# Side-chain swaps in a minibinder against a LytR/AlgR family regulator

The target was a LytR/AlgR family response regulator transcription factor from Bacteroidota, possibly a single domain of it: MEFPVSGNSFVVADAGINNYVGKRSFLVHKRNKYYTVPTDQVAYFYISHEIPVLVTYDRQEYFVNYSLESLQQMLTGRQFYRLNRQYLVSFNAIKEIEHYFARKLLVALTIPTKEKLLVSKEKASSFLKWLENR

The starting design was a 74-residue minibinder: QTDEEKRDELFLDFLGNSYAITLINMKLATRELKEGKITKKQYRRKMRKYRRRLKKLERLYKKFMKRQAKKAAQ

Backbone model:
């Protein structure tokens, strides 16, 4: 038996996860307590101190023991998009997109972010197609 | 307390908990090997994983402490 590290997937071993819907919840740790956070409550992930931080719609933050790359593989690409090296965002968290300098896109979420969320000109078309393909 | 200070505290909490749990899991893997519940190959794979994690956590802690020392000197 293995004790869970916050965000650690100890059930990856073969067939514990239903791949049709991706990971449905996160077991996270904060201040000596464990919490179960359903994936539909997750607005976005961003990097702090080289570790991803899970951010909920009610603005709670939890460090998780996964890379953004691993999170992309465990979550559905229909629901989460990698905006850049620093941000992985839920479709439902996106409020509006507007044109920005150098043919980039500026993404506003329904909750505040520490910094402006930009999509490079190279990814702009892919991102807009991803938004449309519902 | 600023948002950055709160996040720094949460980060240290995450590192400490991750480190402690990793040590516990190494002890449990050793017990499982002695009880015949896992093979020597499985044990070695688990221990490599746990040692890598400990080294990563130590590196992150050292980097964090260097950054905190730099801020204190300003």

The site spanned strands and loops. Binder helix 1 laid Phe11 and Phe14 against target Ile51 and Phe63, passed target His29 and Arg31, and met target Phe3 with Ile21, Ile24 and Leu28. Helix 2 reached target Glu2 and the loop carrying His49 and Glu50.

Every structure and effect on binding here came from computation, not experiment. Each step was built on the best design so far, called the template.

## Helix 1 and the hydrophobic face

Step 1 made the mutant Asp8Pro, Phe14Leu, Ile21Leu and Leu28Phe, and predicted binding was greatly diminished. The binder moved to another surface: its residues 21 and 28 left target Phe3 for a patch around target Ile97. Proline gave up the hydrogen bond from binder Asp8 to target His49 and may also have disturbed the helix, though no single swap could be blamed.

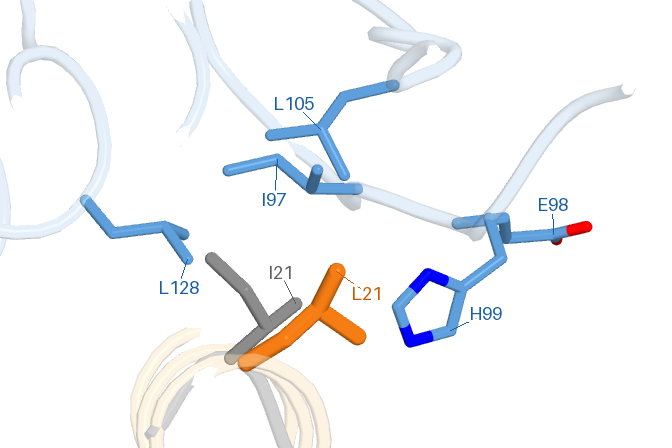
Ile21Leu near target Ile97, Glu98, His99 and Leu128, with the old binder laid onto the new pose, the old side chain gray, the new one orange and target residues blue. Only one of the repeated predictions is pictured each time, with dashes for its possible hydrogen bonds; only those that persist from model to model count as bonds in the text.

Step 2 combined Asp8Pro, Phe14Ile, Ile21Thr and Arg67Trp, a set computed to be highly unfavorable. The variant could not be placed reliably, so its contacts were unknown. In the template, binder Asp8 and Arg67 both hydrogen-bonded to target His49, and replacing them while shrinking two hydrophobic side chains plausibly removed too much support.

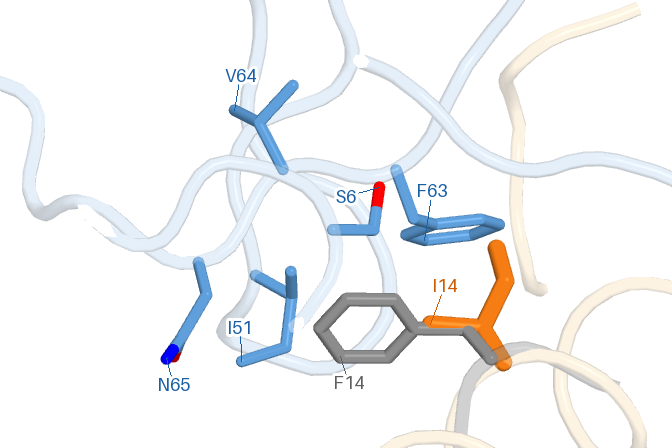
Phe14Ile laid onto the template's pose, beside target Ile51, Phe63, Val64 and Asn65.

Step 3 introduced Phe11Met, Asp13Asn, Ser18Glu and Arg53Lys, and the prediction was that, if tested, it would come out far behind the template. Binder Phe11 had rested on target His49, Ile51 and Phe63, while Asp13 hydrogen-bonded to target His29 and the Arg31 backbone. Neither replacement kept a lasting contact, and in the changed pose binder Glu18 bonded to target His99.

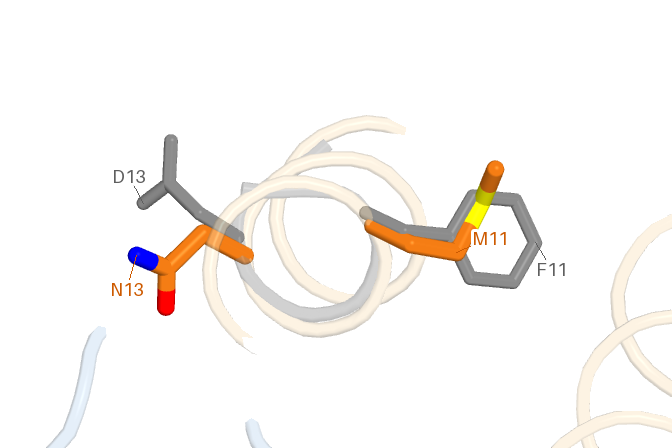
Phe11Met and Asp13Asn, with the old binder laid onto the new pose and no target residue near enough to draw.

In step 4, the variant with Phe14Leu, Asn17Gln, Ile24Phe and Arg53Leu had much lower predicted affinity than the template. Binder residue 17 moved from target His29 to Leu128, and residue 24 from target Phe3 to Phe91, Ile97 and Leu131. Hydrophobic contacts on this other surface apparently did not make up for the original ones.

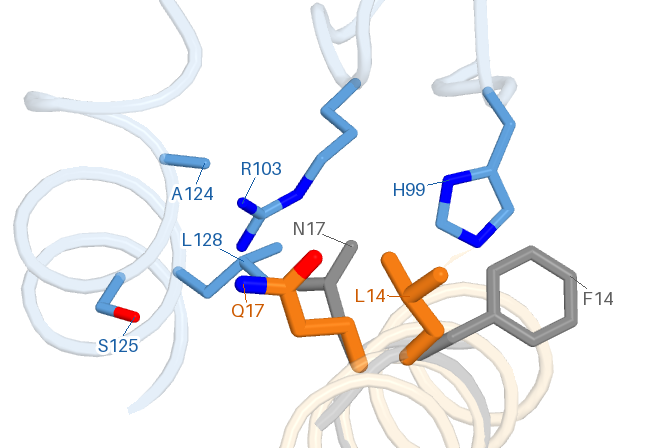
Phe14Leu and Asn17Gln near target His99, Arg103 and Leu128, with the old binder laid onto the new pose.

Following Phe14Leu alone in step 5, the target was expected to be bound less well than by the template. The binder's phenyl ring had touched target Ser6, Ile51, Phe63, Val64 and Asn65, whereas leucine found no stable partner and the pose changed. Leucine is also hydrophobic, so the loss suggested that this spot needed the ring's reach and flat shape.

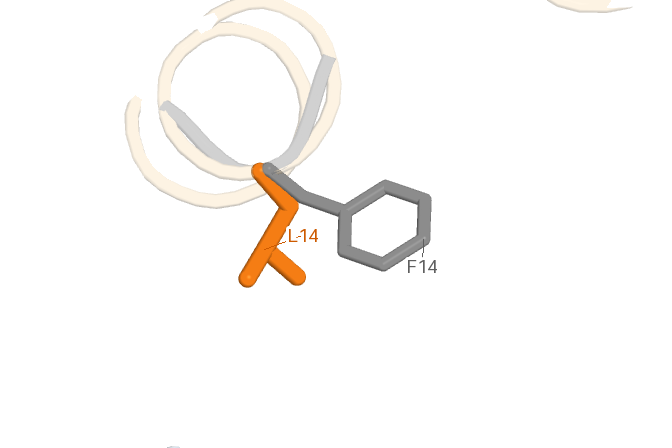
Phe14Leu, with the old binder laid onto the new pose and no target residue within drawing range.

Step 6 put Arg7Tyr, Phe11Tyr, Phe14Leu and Lys49His into the binder, which sharply weakened modelled binding. The binder relocated, losing the salt bridges from its Arg7 to target Glu61 and from its Lys49 to target Glu2, along with the packing at position 11. The drop exceeded that of Phe14Leu alone, so the other swaps probably added to the cost.

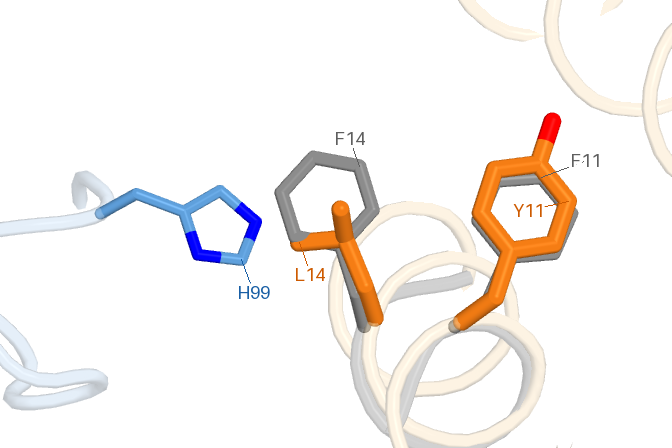
Phe14Leu and Phe11Tyr with target His99, the old binder laid onto the new pose.

Step 7 produced the mutant Phe11Tyr, Phe14Tyr, Asn17Tyr and Ser18His, whose predicted binding was severely diminished. No trustworthy arrangement emerged, so contacts could not explain the result. One possibility was that hydroxyls on both central rings suited the nonpolar surface of target Ile51 and Phe63 poorly.

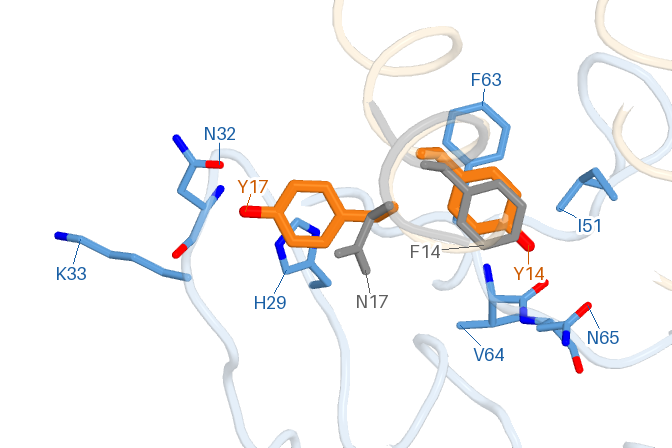
Phe14Tyr and Asn17Tyr laid onto the template's pose, beside target His29, Asn32, Ile51 and Phe63.

## The Ile51 and Phe63 patch and its flanks

Step 8 brought Leu10Glu, Asp13Gln, Glu32Asp and Leu60Ile, together computed as strongly unfavorable. Binder Glu10 gained a salt bridge to target Arg31 but lost leucine's contact with target Phe63. Binder Gln13 dropped the aspartate's hydrogen bonds, and the shorter Asp32 no longer held the backbone of target Met1. The pose slipped, and binder Arg7 and Asp8 lost contacts too. The new charge pair seemed poor compensation.

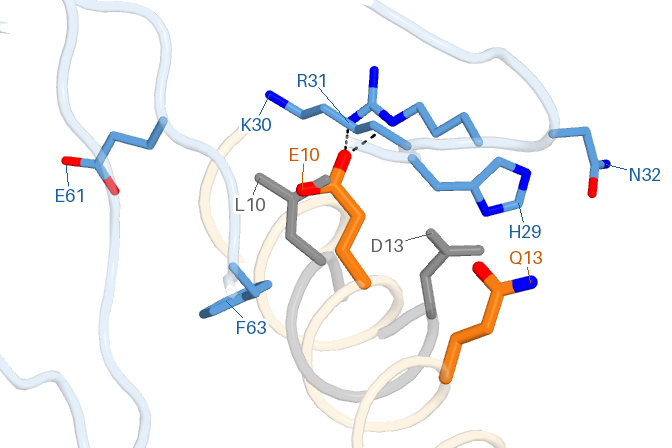
Leu10Glu and Asp13Gln beside target His29, Lys30, Arg31, Asn32 and Phe63.

Step 9 carried Phe11Leu, Leu28Gly, Glu32Phe and Phe64Leu, and was expected to trail the template by a wide margin if tested. Its placement was too uncertain to read. The swaps trimmed binder rings 11 and 64, which had leaned on target His49, and removed a leucine from target Phe3. Glycine may also have loosened helix 1.

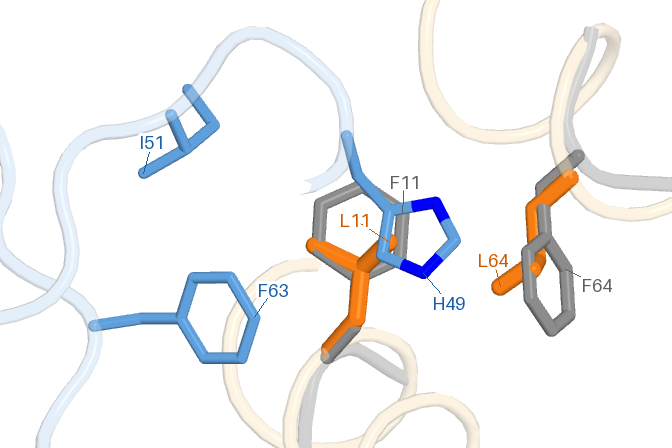
Phe11Leu and Phe64Leu laid onto the template's pose, beside target His49, Ile51 and Phe63.

For the step 10 variant, Arg7His, Glu9Ala, Asp13Val and Phe64His, computed affinity was far lower. The binder sat differently, with none of the new side chains holding the target. Binder Arg7 had lain along target Tyr46 and Phe63 while pairing with target Glu61, a job that the shorter, mostly neutral histidine was unlikely to fill. Valine's side chain could not supply the hydrogen bonds of binder Asp13.

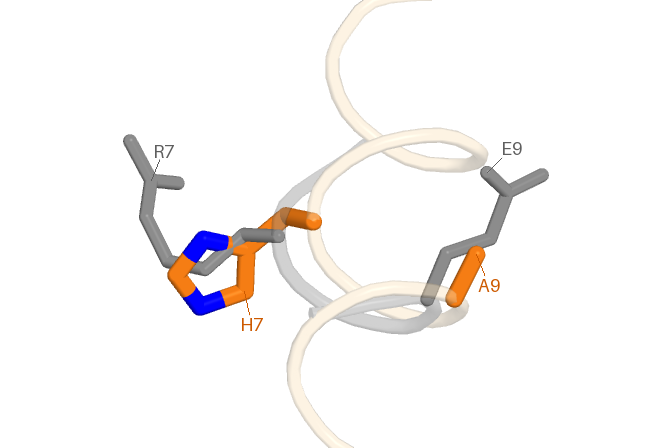
Arg7His and Glu9Ala, with the old binder laid onto the new pose and no target residue close enough to show.

After Phe14Tyr alone in step 11, the target was predicted to be bound far worse than by the template. The ring stayed on target Ile51 and Phe63 and gained a hydrogen bond to Asn65, but lost target Ser6 and Val64. Binder Asn17 even added a hydrogen bond to target His29. These contacts did not explain so large a drop, though burying a hydroxyl may have cost more than the bonds returned.

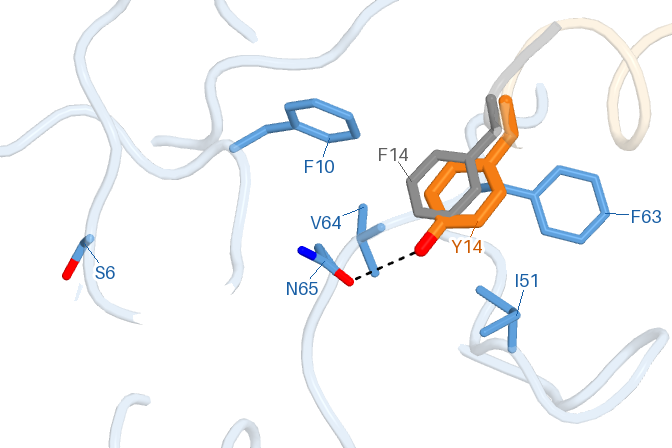
Phe14Tyr among target Ser6, Phe10, Ile51, Phe63, Val64 and Asn65.

Step 12 placed Arg7Met, Ile21Leu, Ile24Val and Glu32Arg in the binder and weakened predicted binding. Methionine lay against target Val53 and Phe63 but lacked arginine's polar links to target Tyr46 and Glu61. Binder residues 21 and 24 let go of target Phe3, and residue 32 of target Met1. A new salt bridge between binder Glu9 and target Arg31 apparently did not cover those losses.

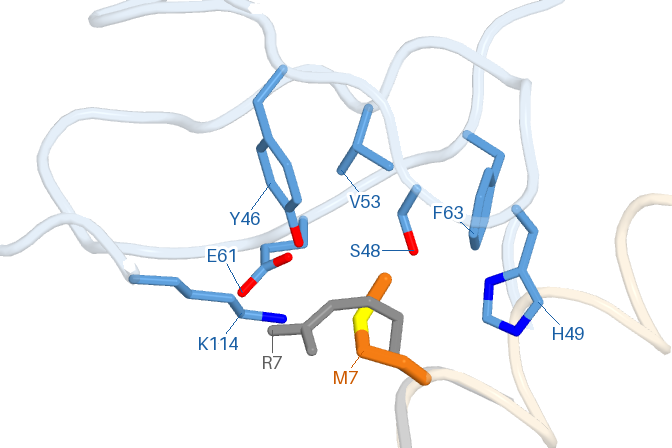
Arg7Met near target Tyr46, Val53, Glu61 and Phe63.

## The His29 strand and the His49 loop

Step 13 made the mutant Asn17His, and predicted binding was enhanced. Asparagine had rested against target His29. Histidine kept that contact and also reached target Tyr34, both touching it and hydrogen-bonding to it. A compact ring with polar nitrogens seemed well suited to these two polar aromatic neighbours. Asn17His was carried forward into the template.

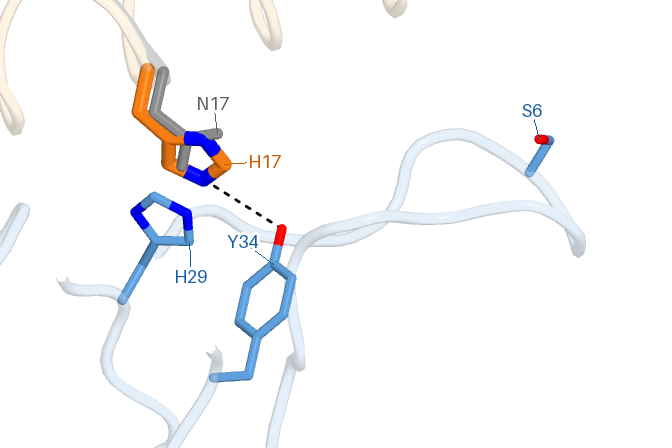
Asn17His beside target Ser6, His29 and Tyr34.

Step 14 tried Phe11Trp, His17Tyr, Tyr50Trp and Arg59Phe, which the calculation found highly unfavorable. In a different pose, binder Tyr17 lay on target Ala124 and Leu128, Trp11 had no lasting partner, and Phe59 lacked arginine's salt bridge to target Glu50. The larger rings may not have fitted the original site, but their effects were not separated.

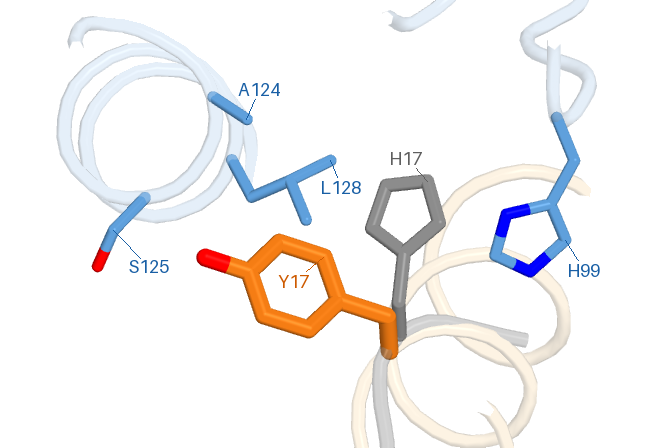
His17Tyr near target His99, Ala124, Ser125 and Leu128, with the old binder laid onto the new pose.

Step 15 combined Asp13Glu, Arg59Tyr, Arg67Tyr and Gln68Met, and was expected to come out ahead of the template if tested. Binder Asp13 had bonded to the backbone of target Arg31. The longer glutamate kept that bond, added one to the backbone of target Asn32 and lay against target Lys30, suggesting a better reach into this loop.

On helix 2, binder Tyr59 traded a salt bridge with target Glu50 for a hydrogen bond and packing, and binder Lys63 also settled against that glutamate. Binder Tyr67 leaned on target His49 where arginine had hydrogen-bonded, while Met68, like the glutamine before it, made no persistent contact. No swap could be credited alone, and all four joined the template.

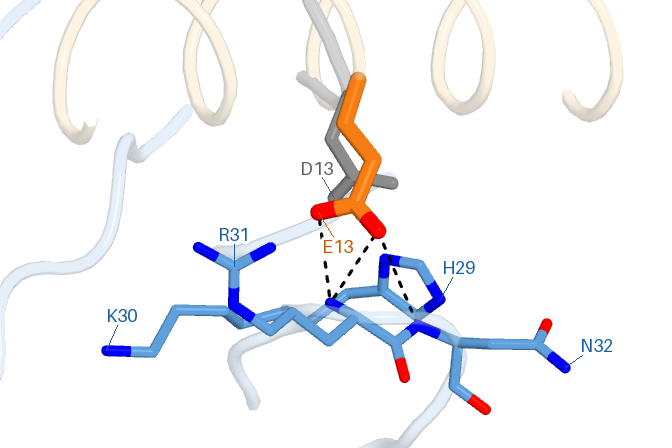
Asp13Glu beside target His29, Lys30, Arg31 and Asn32.

In step 16, variant Asp8Trp had lower predicted affinity than the template. Aspartate had hydrogen-bonded to target His49, which tryptophan only grazed, and binder Arg7 again came near the like charge of target Lys114. A small polar partner appeared more useful here than bulk, and Asp8 stayed.

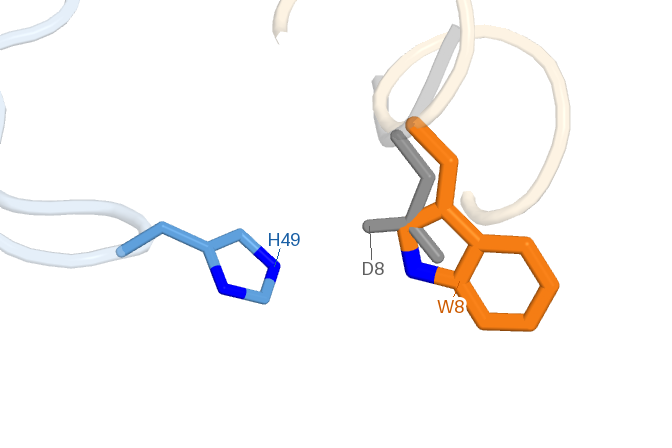
Asp8Trp beside target His49.

## The whole interface

The best design came from step 15 and carried Asp13Glu, Asn17His, Arg59Tyr, Arg67Tyr and Gln68Met. It was predicted to bind far better than the start, with a confidently modelled interface.

Its sequence was: QTDEEKRDELFLEFLGHSYAITLINMKLATRELKEGKITKKQYRRKMRKYRRRLKKLEYLYKKFMKYMAKKAAQ

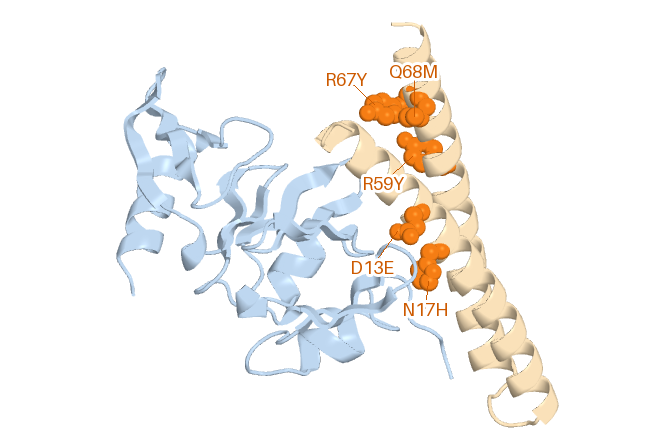
The final complex, with the target pale blue, the binder pale orange and the side chains that differ from the start as orange spheres.

The predictions favored phenylalanine at binder positions 11 and 14, over target Ile51 and Phe63. The case was firmest at 14, where leucine and tyrosine each lost on their own. Single swaps also supported a small polar ring, His17, beside target His29 and Tyr34, and a hydrogen-bonding Asp8 at target His49.

On the weaker evidence of grouped swaps, the predictions favored binder Arg7 against target Tyr46 and Glu61, Glu13 at the target's Arg31 loop, and tyrosines at 59 and 67 along target Glu50 and His49. They also favored keeping the binder's aliphatic Ile21, Ile24 and Leu28 around target Phe3. They disfavored shrinking, enlarging or hydroxylating the central rings, sets that put proline or glycine into helix 1, and gaining a stray salt bridge at the expense of established packing.